# Mutating a nanobody against a HEAT repeat domain-containing protein

A lone phenylalanine stands out in this binding site, among isoleucines, small polar residues and several glutamates. The target is a HEAT repeat domain-containing protein from Bacillota, possibly just one domain of it, and the binder is a 122-residue nanobody. All structures and binding outcomes here were predicted by computer, not measured.

Target sequence: MNRDTQIKSILSFVDEHRESTASRIVAAKILGEKNRRVDDEIIKELHAKLPRATHDVIDECFQIIE

Starting nanobody: EVQLVESGGGVVQPGGSLRLSCAASGFTHRIKYMYWYRQAAGIERELIASIFAKDIIVYVDSVKGRFTISRDNSENTMYLQMNSLRAEDTGLYYCAAEEPPDSPGPPPYMYWGQGTLVTVSS

Predicted structure:
């Protein structure tokens, strides 16, 4: 699976399941921040930062949601 | 009936160790997302450690290097090994299990134990 497809899957999962603890953890790993409530601001930050994340972070996040 | 039961809490001196257990029962499938939370008096529950299906593990910074989460899938039991305990680790420790959002079955998708008390004092 290519990086773009993994990124799209991660973003969709977090946006669709904002109340999930797994979504909060994924967001925190990508943003390097505390586990925050996933809101519109967090989603916007994820869209900006996830494409620039390391392969290891993307792989781990994808394995969490898979 | 789904049930999570924590054990292993107690009173320990600073620098000491404790091993917490979380026994899960009543699940009809493998538990994919499991967590440890803690709650000190007057504070909201804090997620401290997570373990996911492929043994992907995430800790908060305050416990990294001191706490180790693990599980035994054959016994459906999760553990938290706590070393180098500090006074600020005092609190009620909860295990939790989360069904993936696309799981079959009804809500709730998050299950909690009753908690086990950890007191770190001299």
């Amino acid at each position: 699976m290519n990086r773009d497809t993994q990124i799209k899957s991660i973003l969709s999962f977090v946006d669709e399941h904002r109340e999930s603890t797994a979504s909060r953890i994924v967001a925190a790993k990508i943003l390097g921040e505390k586990n925050r409530r996933v809101d519109d601001e967090i989603i916007k930050e994820l869209h900006a930062k996830l494409p620039r994340a390391t392969h290891d972070v993307i792989d781990e996040c994808f394995q969490i949601i898979e | 009936e789904v049930q999570l039961v924590e054990s292993g809490g107690g009173v320990v001196q600073p620098g000491g160790s404790l091993r917490l257990s979380c026994a899960a029962s009543g699940f009809t499938h493998r538990i994919k997302y499991m967590y440890w939370y803690r709650q000190a008096a007057g504070i909201e529950r804090e997620l401290i450690a997570s373990i996911f299906a492929k043994d992907i593990i995430v800790y908060v910074d305050s416990v990294k290097g001191r706490f180790t989460i693990s599980r035994d899938n054959s016994e459906n039991t999760m553990y938290l090994q706590m070393n180098s305990l500090r006074a600020e680790d005092t609190g009620l420790y909860y295990c939790a299990a989360e069904e993936p959002p696309d799981s079959p079955g009804p809500p709730p998708y998050m299950y909690w134990g009753q908690g086990t008390l950890v007191t770190v004092s001299s």

Numbering runs sequentially along each chain, without an antibody scheme. Every mutation was made in the nanobody, on the best design so far.

## Tyr33Gly

Tyr33 in CDR1 lay against target Ala22 and hydrogen-bonded to the backbone of target Ile64. Set against the starting design, the glycine variant had inferior predicted binding. Gly33 made no lasting contact, and binder Lys54 lost its salt bridge to target Glu66. New hydrogen bonds elsewhere apparently did not compensate.

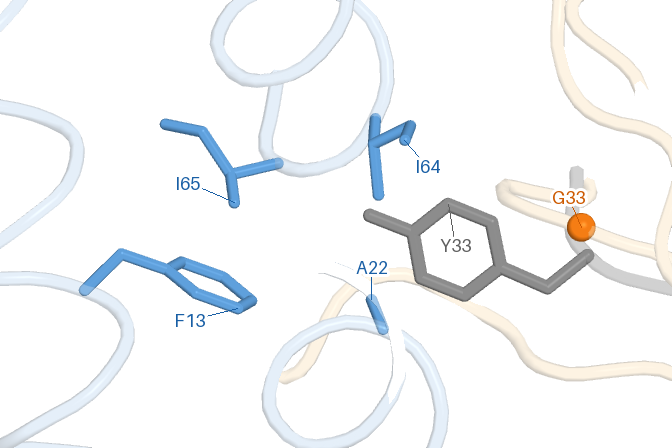
Tyr33Gly, with the old side chain gray, the new residue orange, and target Phe13, Ala22, Ile64 and Ile65 blue. Only one of the repeated predictions is pictured each time, with dashes for its possible hydrogen bonds; the description keeps to bonds found in a majority of the models.

## Tyr35Asp

Tyr35 in CDR1 touched target Thr21 and Ile25 and hydrogen-bonded to the Ala22 backbone. Predicted affinity fell sharply with aspartate, and the complex could not be modelled reliably. A short, charged side chain probably could not replace the ring's packing or reach.

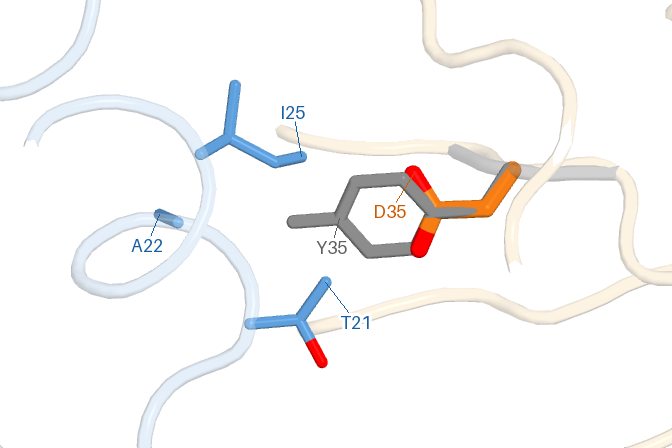
Tyr35Asp laid onto the earlier pose, with target Thr21, Ala22 and Ile25.

## Tyr33His

Histidine replaced the tyrosine that contacted target Ala22 and the Ile64 backbone. Predicted engagement faded greatly, leaving no dependable binding mode. The contacts do not explain why histidine fared worse than glycine.

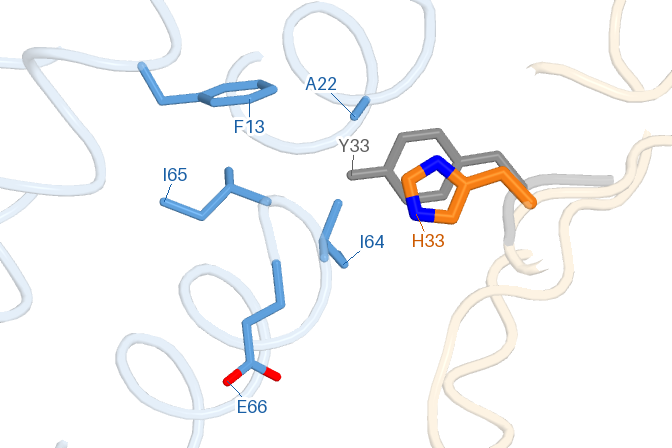
Tyr33His near target Phe13, Ala22 and Ile64.

## Phe52Tyr

Phe52 in CDR2 rested on target Ala22, Ile25 and Ile64. The tyrosine variant showed far poorer predicted binding and could not be placed with confidence. This nonpolar patch may have offered the added hydroxyl neither room nor a partner.

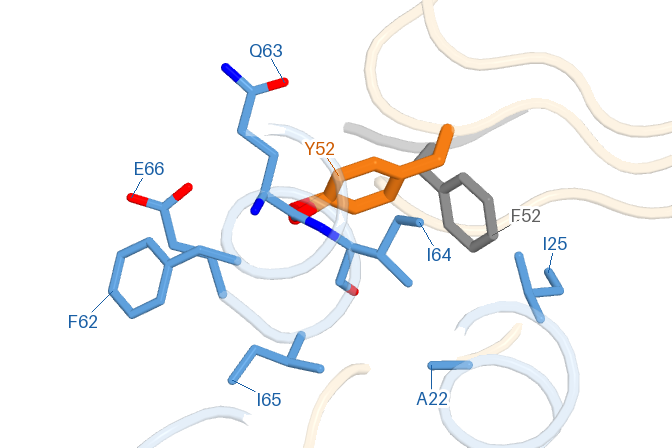
Phe52Tyr among target Ala22, Ile25, Ile64 and their neighbours.

## Glu98Ile

Glu98 in CDR3 packed against target Ser20 and Thr21, hydrogen-bonding to Ser20 and to the backbones of Thr21 and Ala22. Against the best design so far, the isoleucine variant's computed binding was far inferior. No reliable pose emerged, plausibly because a hydrocarbon side chain cannot accept hydrogen bonds from backbone amides.

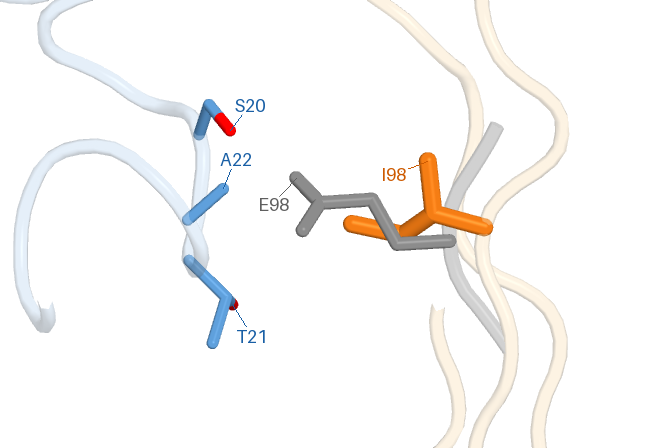
Glu98Ile laid onto the earlier pose, with target Ser20, Thr21 and Ala22.

## Met110Glu

Met110 in CDR3 only grazed target Thr21. Predicted affinity stayed about the same with glutamate, and methionine was retained. Glu110 gained a hydrogen bond to that threonine, perhaps offset by the cost of stripping water from a charge.

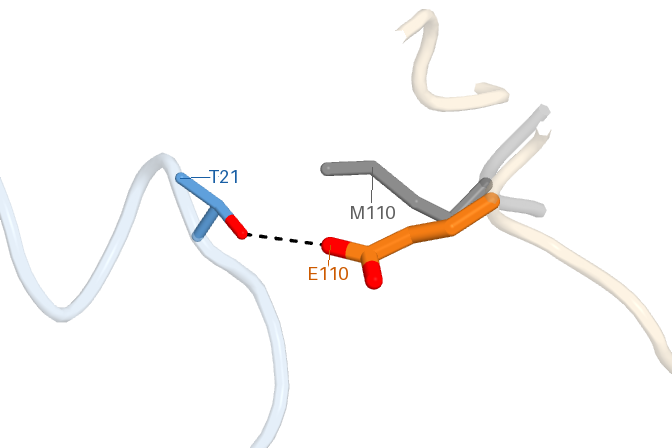
Met110Glu beside target Thr21.

## Glu98Leu

Leucine replaced the glutamate bonded to target Ser20, Thr21 and Ala22. Modelled engagement weakened drastically, and the binder's placement became uncertain. As with isoleucine, nonpolar bulk seemed no substitute for the carboxylate.

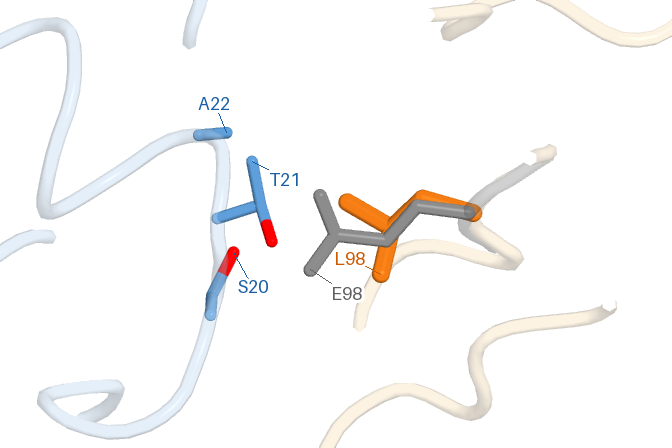
Glu98Leu laid onto the earlier pose, with target Ser20, Thr21 and Ala22.

## Phe52Leu

Leucine replaced the ring lying on target Ala22, Ile25 and Ile64. This variant showed far better predicted binding and became the best design so far. Leu52 kept both isoleucine contacts but left Ala22, while binder Ala53 now reached target Ile64. The smaller, still hydrophobic side chain may have let CDR2 settle closer than either aromatic residue allowed.

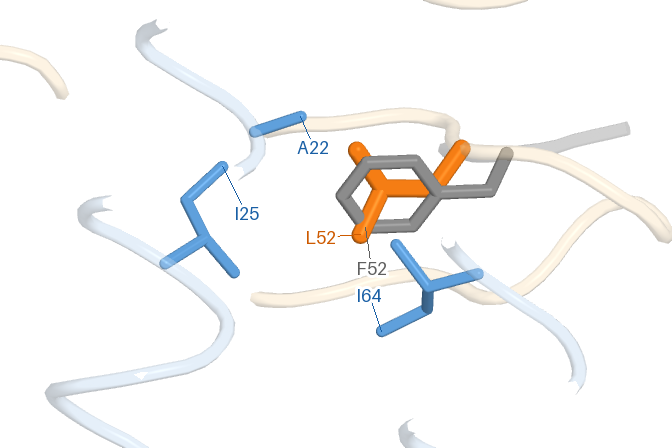
Phe52Leu with target Ala22, Ile25 and Ile64.

## Ile56Leu

Ile56 in CDR2 sat against target Glu60 and Ile64. Compared with the best design so far, the leucine variant was far inferior in predicted binding. Leu56 kept both contacts and added target Gln63, but binder Tyr35 lost target Ile25 and binder Ala53 lost target Ile64. Moving the side chain's branch point probably disturbed the surrounding fit.

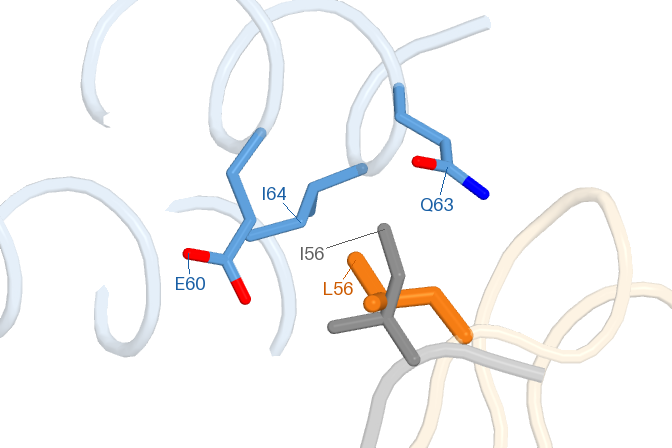
Ile56Leu with target Glu60, Gln63 and Ile64.

## Tyr35Trp

Tryptophan replaced the tyrosine spanning target Thr21, Ile25 and the Ala22 backbone. Predicted affinity dropped steeply, with no trustworthy pose. The larger ring likely fitted poorly, and it lacked the hydroxyl used for the backbone bond.

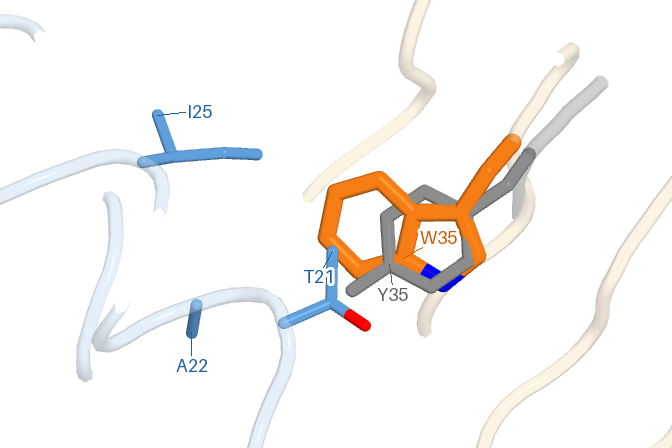
Tyr35Trp with target Thr21, Ala22 and Ile25.

## Pro100Leu

Pro100 in CDR3 had no consistent contact with the target. Predicted engagement intensified with leucine, and the mutation was carried forward. Leu100 packed against target Phe13 and His17, taking over Phe13 from binder Pro101. Binder Pro108 also met target Glu19 and Ser20, although binder Glu98 lost its hydrogen bond to Ser20. Leucine's reach probably covered the two target rings better, and removing a proline may have let the loop adjust.

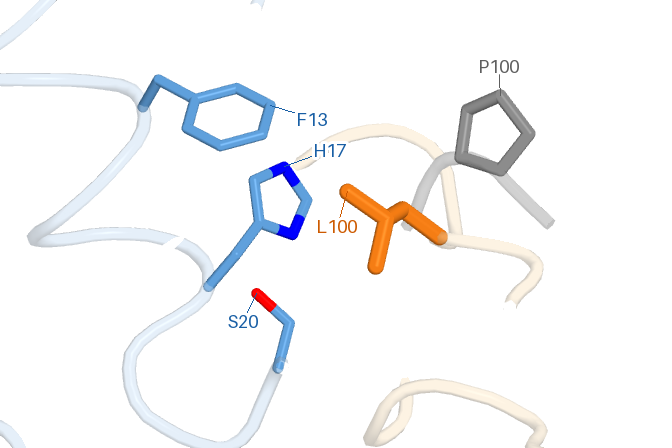
Pro100Leu with target Phe13, His17 and Ser20.

## Lys54Gly

Lys54 in CDR2 touched target Gln63 and Glu66, forming a salt bridge with the latter. The glycine variant showed essentially unchanged predicted binding, and lysine stayed. Gly54 merely brushed target Gln63, suggesting that the salt bridge contributed little overall.

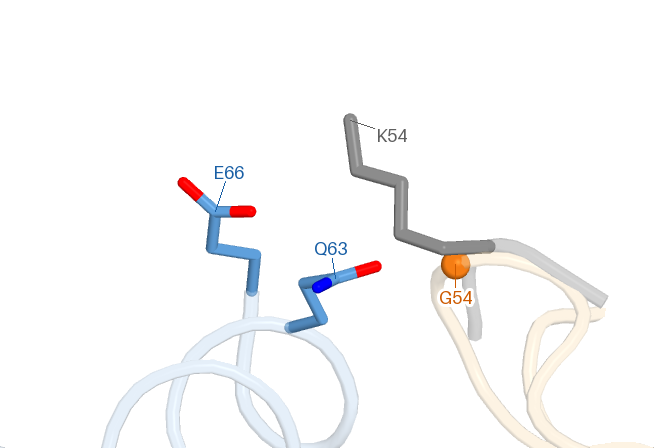
Lys54Gly with target Gln63 and Glu66.

## Ser103Thr

Ser103 in CDR3 made no stable target contact. In computed binding, the threonine variant was about level with the best design so far, and it was not kept. Thr103 found no steady partner either, so its extra methyl presumably had little to act on.

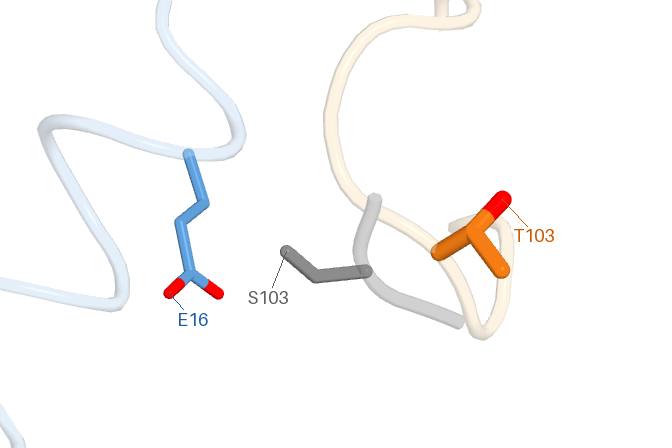
Ser103Thr near target Glu16.

## Leu52Phe

Leu52, resting on target Ile25 and Ile64, was changed back to phenylalanine. Predicted affinity went down. The ring regained target Ala22, but binder Ala53 and Lys54 lost their packing against the target's C-terminal residues. This supported the idea that a ring here held CDR2 away.

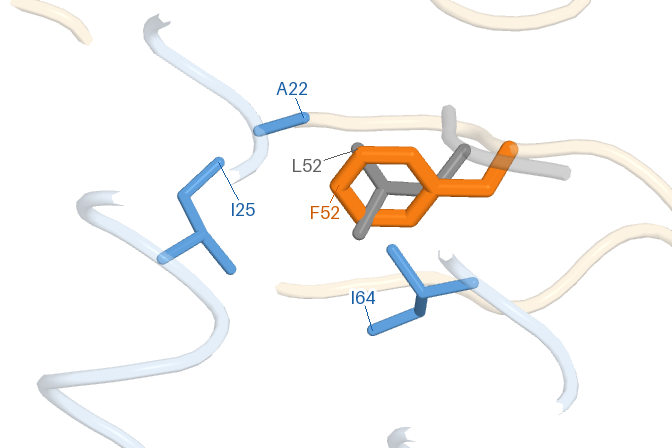
Leu52Phe with target Ala22, Ile25 and Ile64.

## Glu98Thr

Glu98 still touched target Ser20 and Thr21 and bonded to the Thr21 and Ala22 backbones. With threonine, predicted engagement faded severely and no convincing pose remained. Polarity alone seemed insufficient, since threonine lacks glutamate's length and charge.

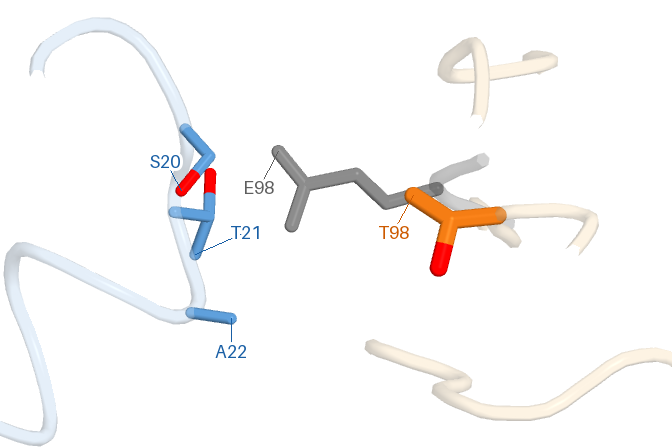
Glu98Thr laid onto the earlier pose, with target Ser20, Thr21 and Ala22.

## Tyr35Leu

At this stage Tyr35 contacted target Thr21 and bonded to the Ala22 backbone. The leucine variant showed much poorer predicted binding. Leu35 hardly reached target Thr21, and despite some new contacts elsewhere, binder Lys32 and Tyr33 lost their bonds to the target backbone. Taken with aspartate and tryptophan, this suggested that tyrosine's shape and hydroxyl helped seat CDR1.

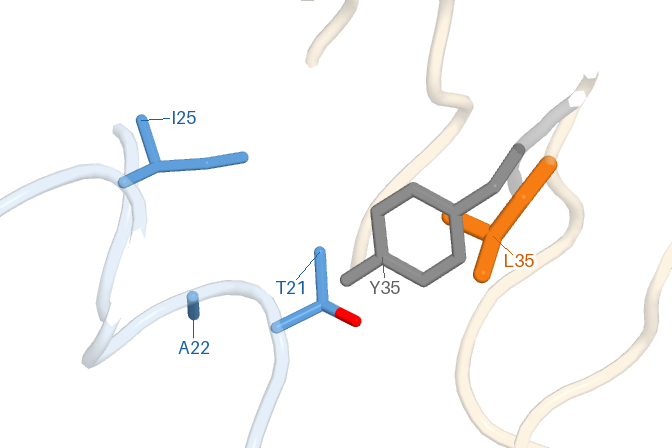
Tyr35Leu with target Thr21, Ala22 and Ile25.

## Lys32Tyr

Lys32 in CDR1 lay against target Glu66 and hydrogen-bonded to its backbone. Set against the best design so far, the tyrosine variant had far inferior modelled binding. Tyr32 held no steady contact, and binder Tyr33 stopped packing against target Ile64. A flexible, positive side chain probably suited the acidic end of the target chain better.

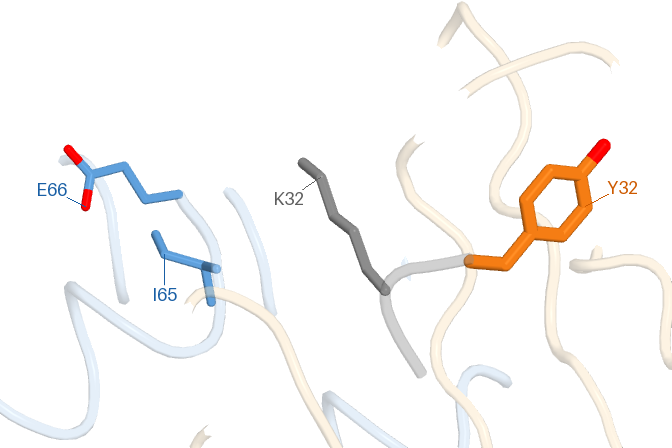
Lys32Tyr with target Ile65 and Glu66.

## Ala53Gly

Ala53 in CDR2 touched target Ile64. Predicted affinity went up with glycine, and the mutation was kept. Gly53 only skimmed target Gln63 and Ile64, but binder Lys54 traded its packing against Gln63 for a backbone-to-backbone hydrogen bond with it. Losing the methyl may have given the main chain the room or flexibility to form that bond.

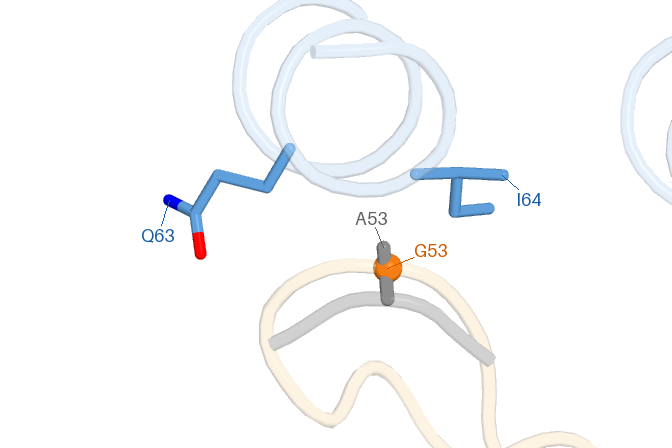
Ala53Gly with target Gln63 and Ile64.

## Phe52Leu, Ala53Gly and Pro100Leu together

The best design overall carried these three mutations. Its predicted binding was far better than the starting nanobody's, and its interface was modelled with confidence.

Final sequence: EVQLVESGGGVVQPGGSLRLSCAASGFTHRIKYMYWYRQAAGIERELIASILGKDIIVYVDSVKGRFTISRDNSENTMYLQMNSLRAEDTGLYYCAAEELPDSPGPPPYMYWGQGTLVTVSS

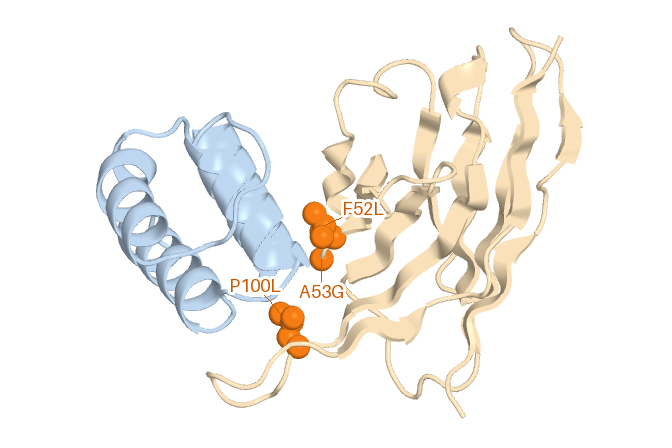
The whole final complex, with the target pale blue, the binder pale orange and the side chains that differ from the start as orange spheres.

## What this target wants from a binder

The predictions favored keeping four binder side chains that hydrogen-bonded to the target backbone: Lys32 to Glu66, Tyr33 to Ile64, Tyr35 to Ala22, and Glu98 to Thr21 and Ala22. Every replacement tried at these positions lowered predicted binding.

Around target Ile25 and Ile64, they favored a compact CDR2, with leucine at 52, glycine at 53 and isoleucine at 56. Binder Leu47 and Val58 also covered target Ile25 but were never varied. Over target Phe13 and His17, leucine at binder position 100 was preferred to proline.

The predictions argued against aromatic rings at binder position 52, and against assuming that a swap as mild as Ile56Leu is harmless. The mutations tried at 54, 103 and 110 made little difference, even when they removed a salt bridge or added a hydrogen bond.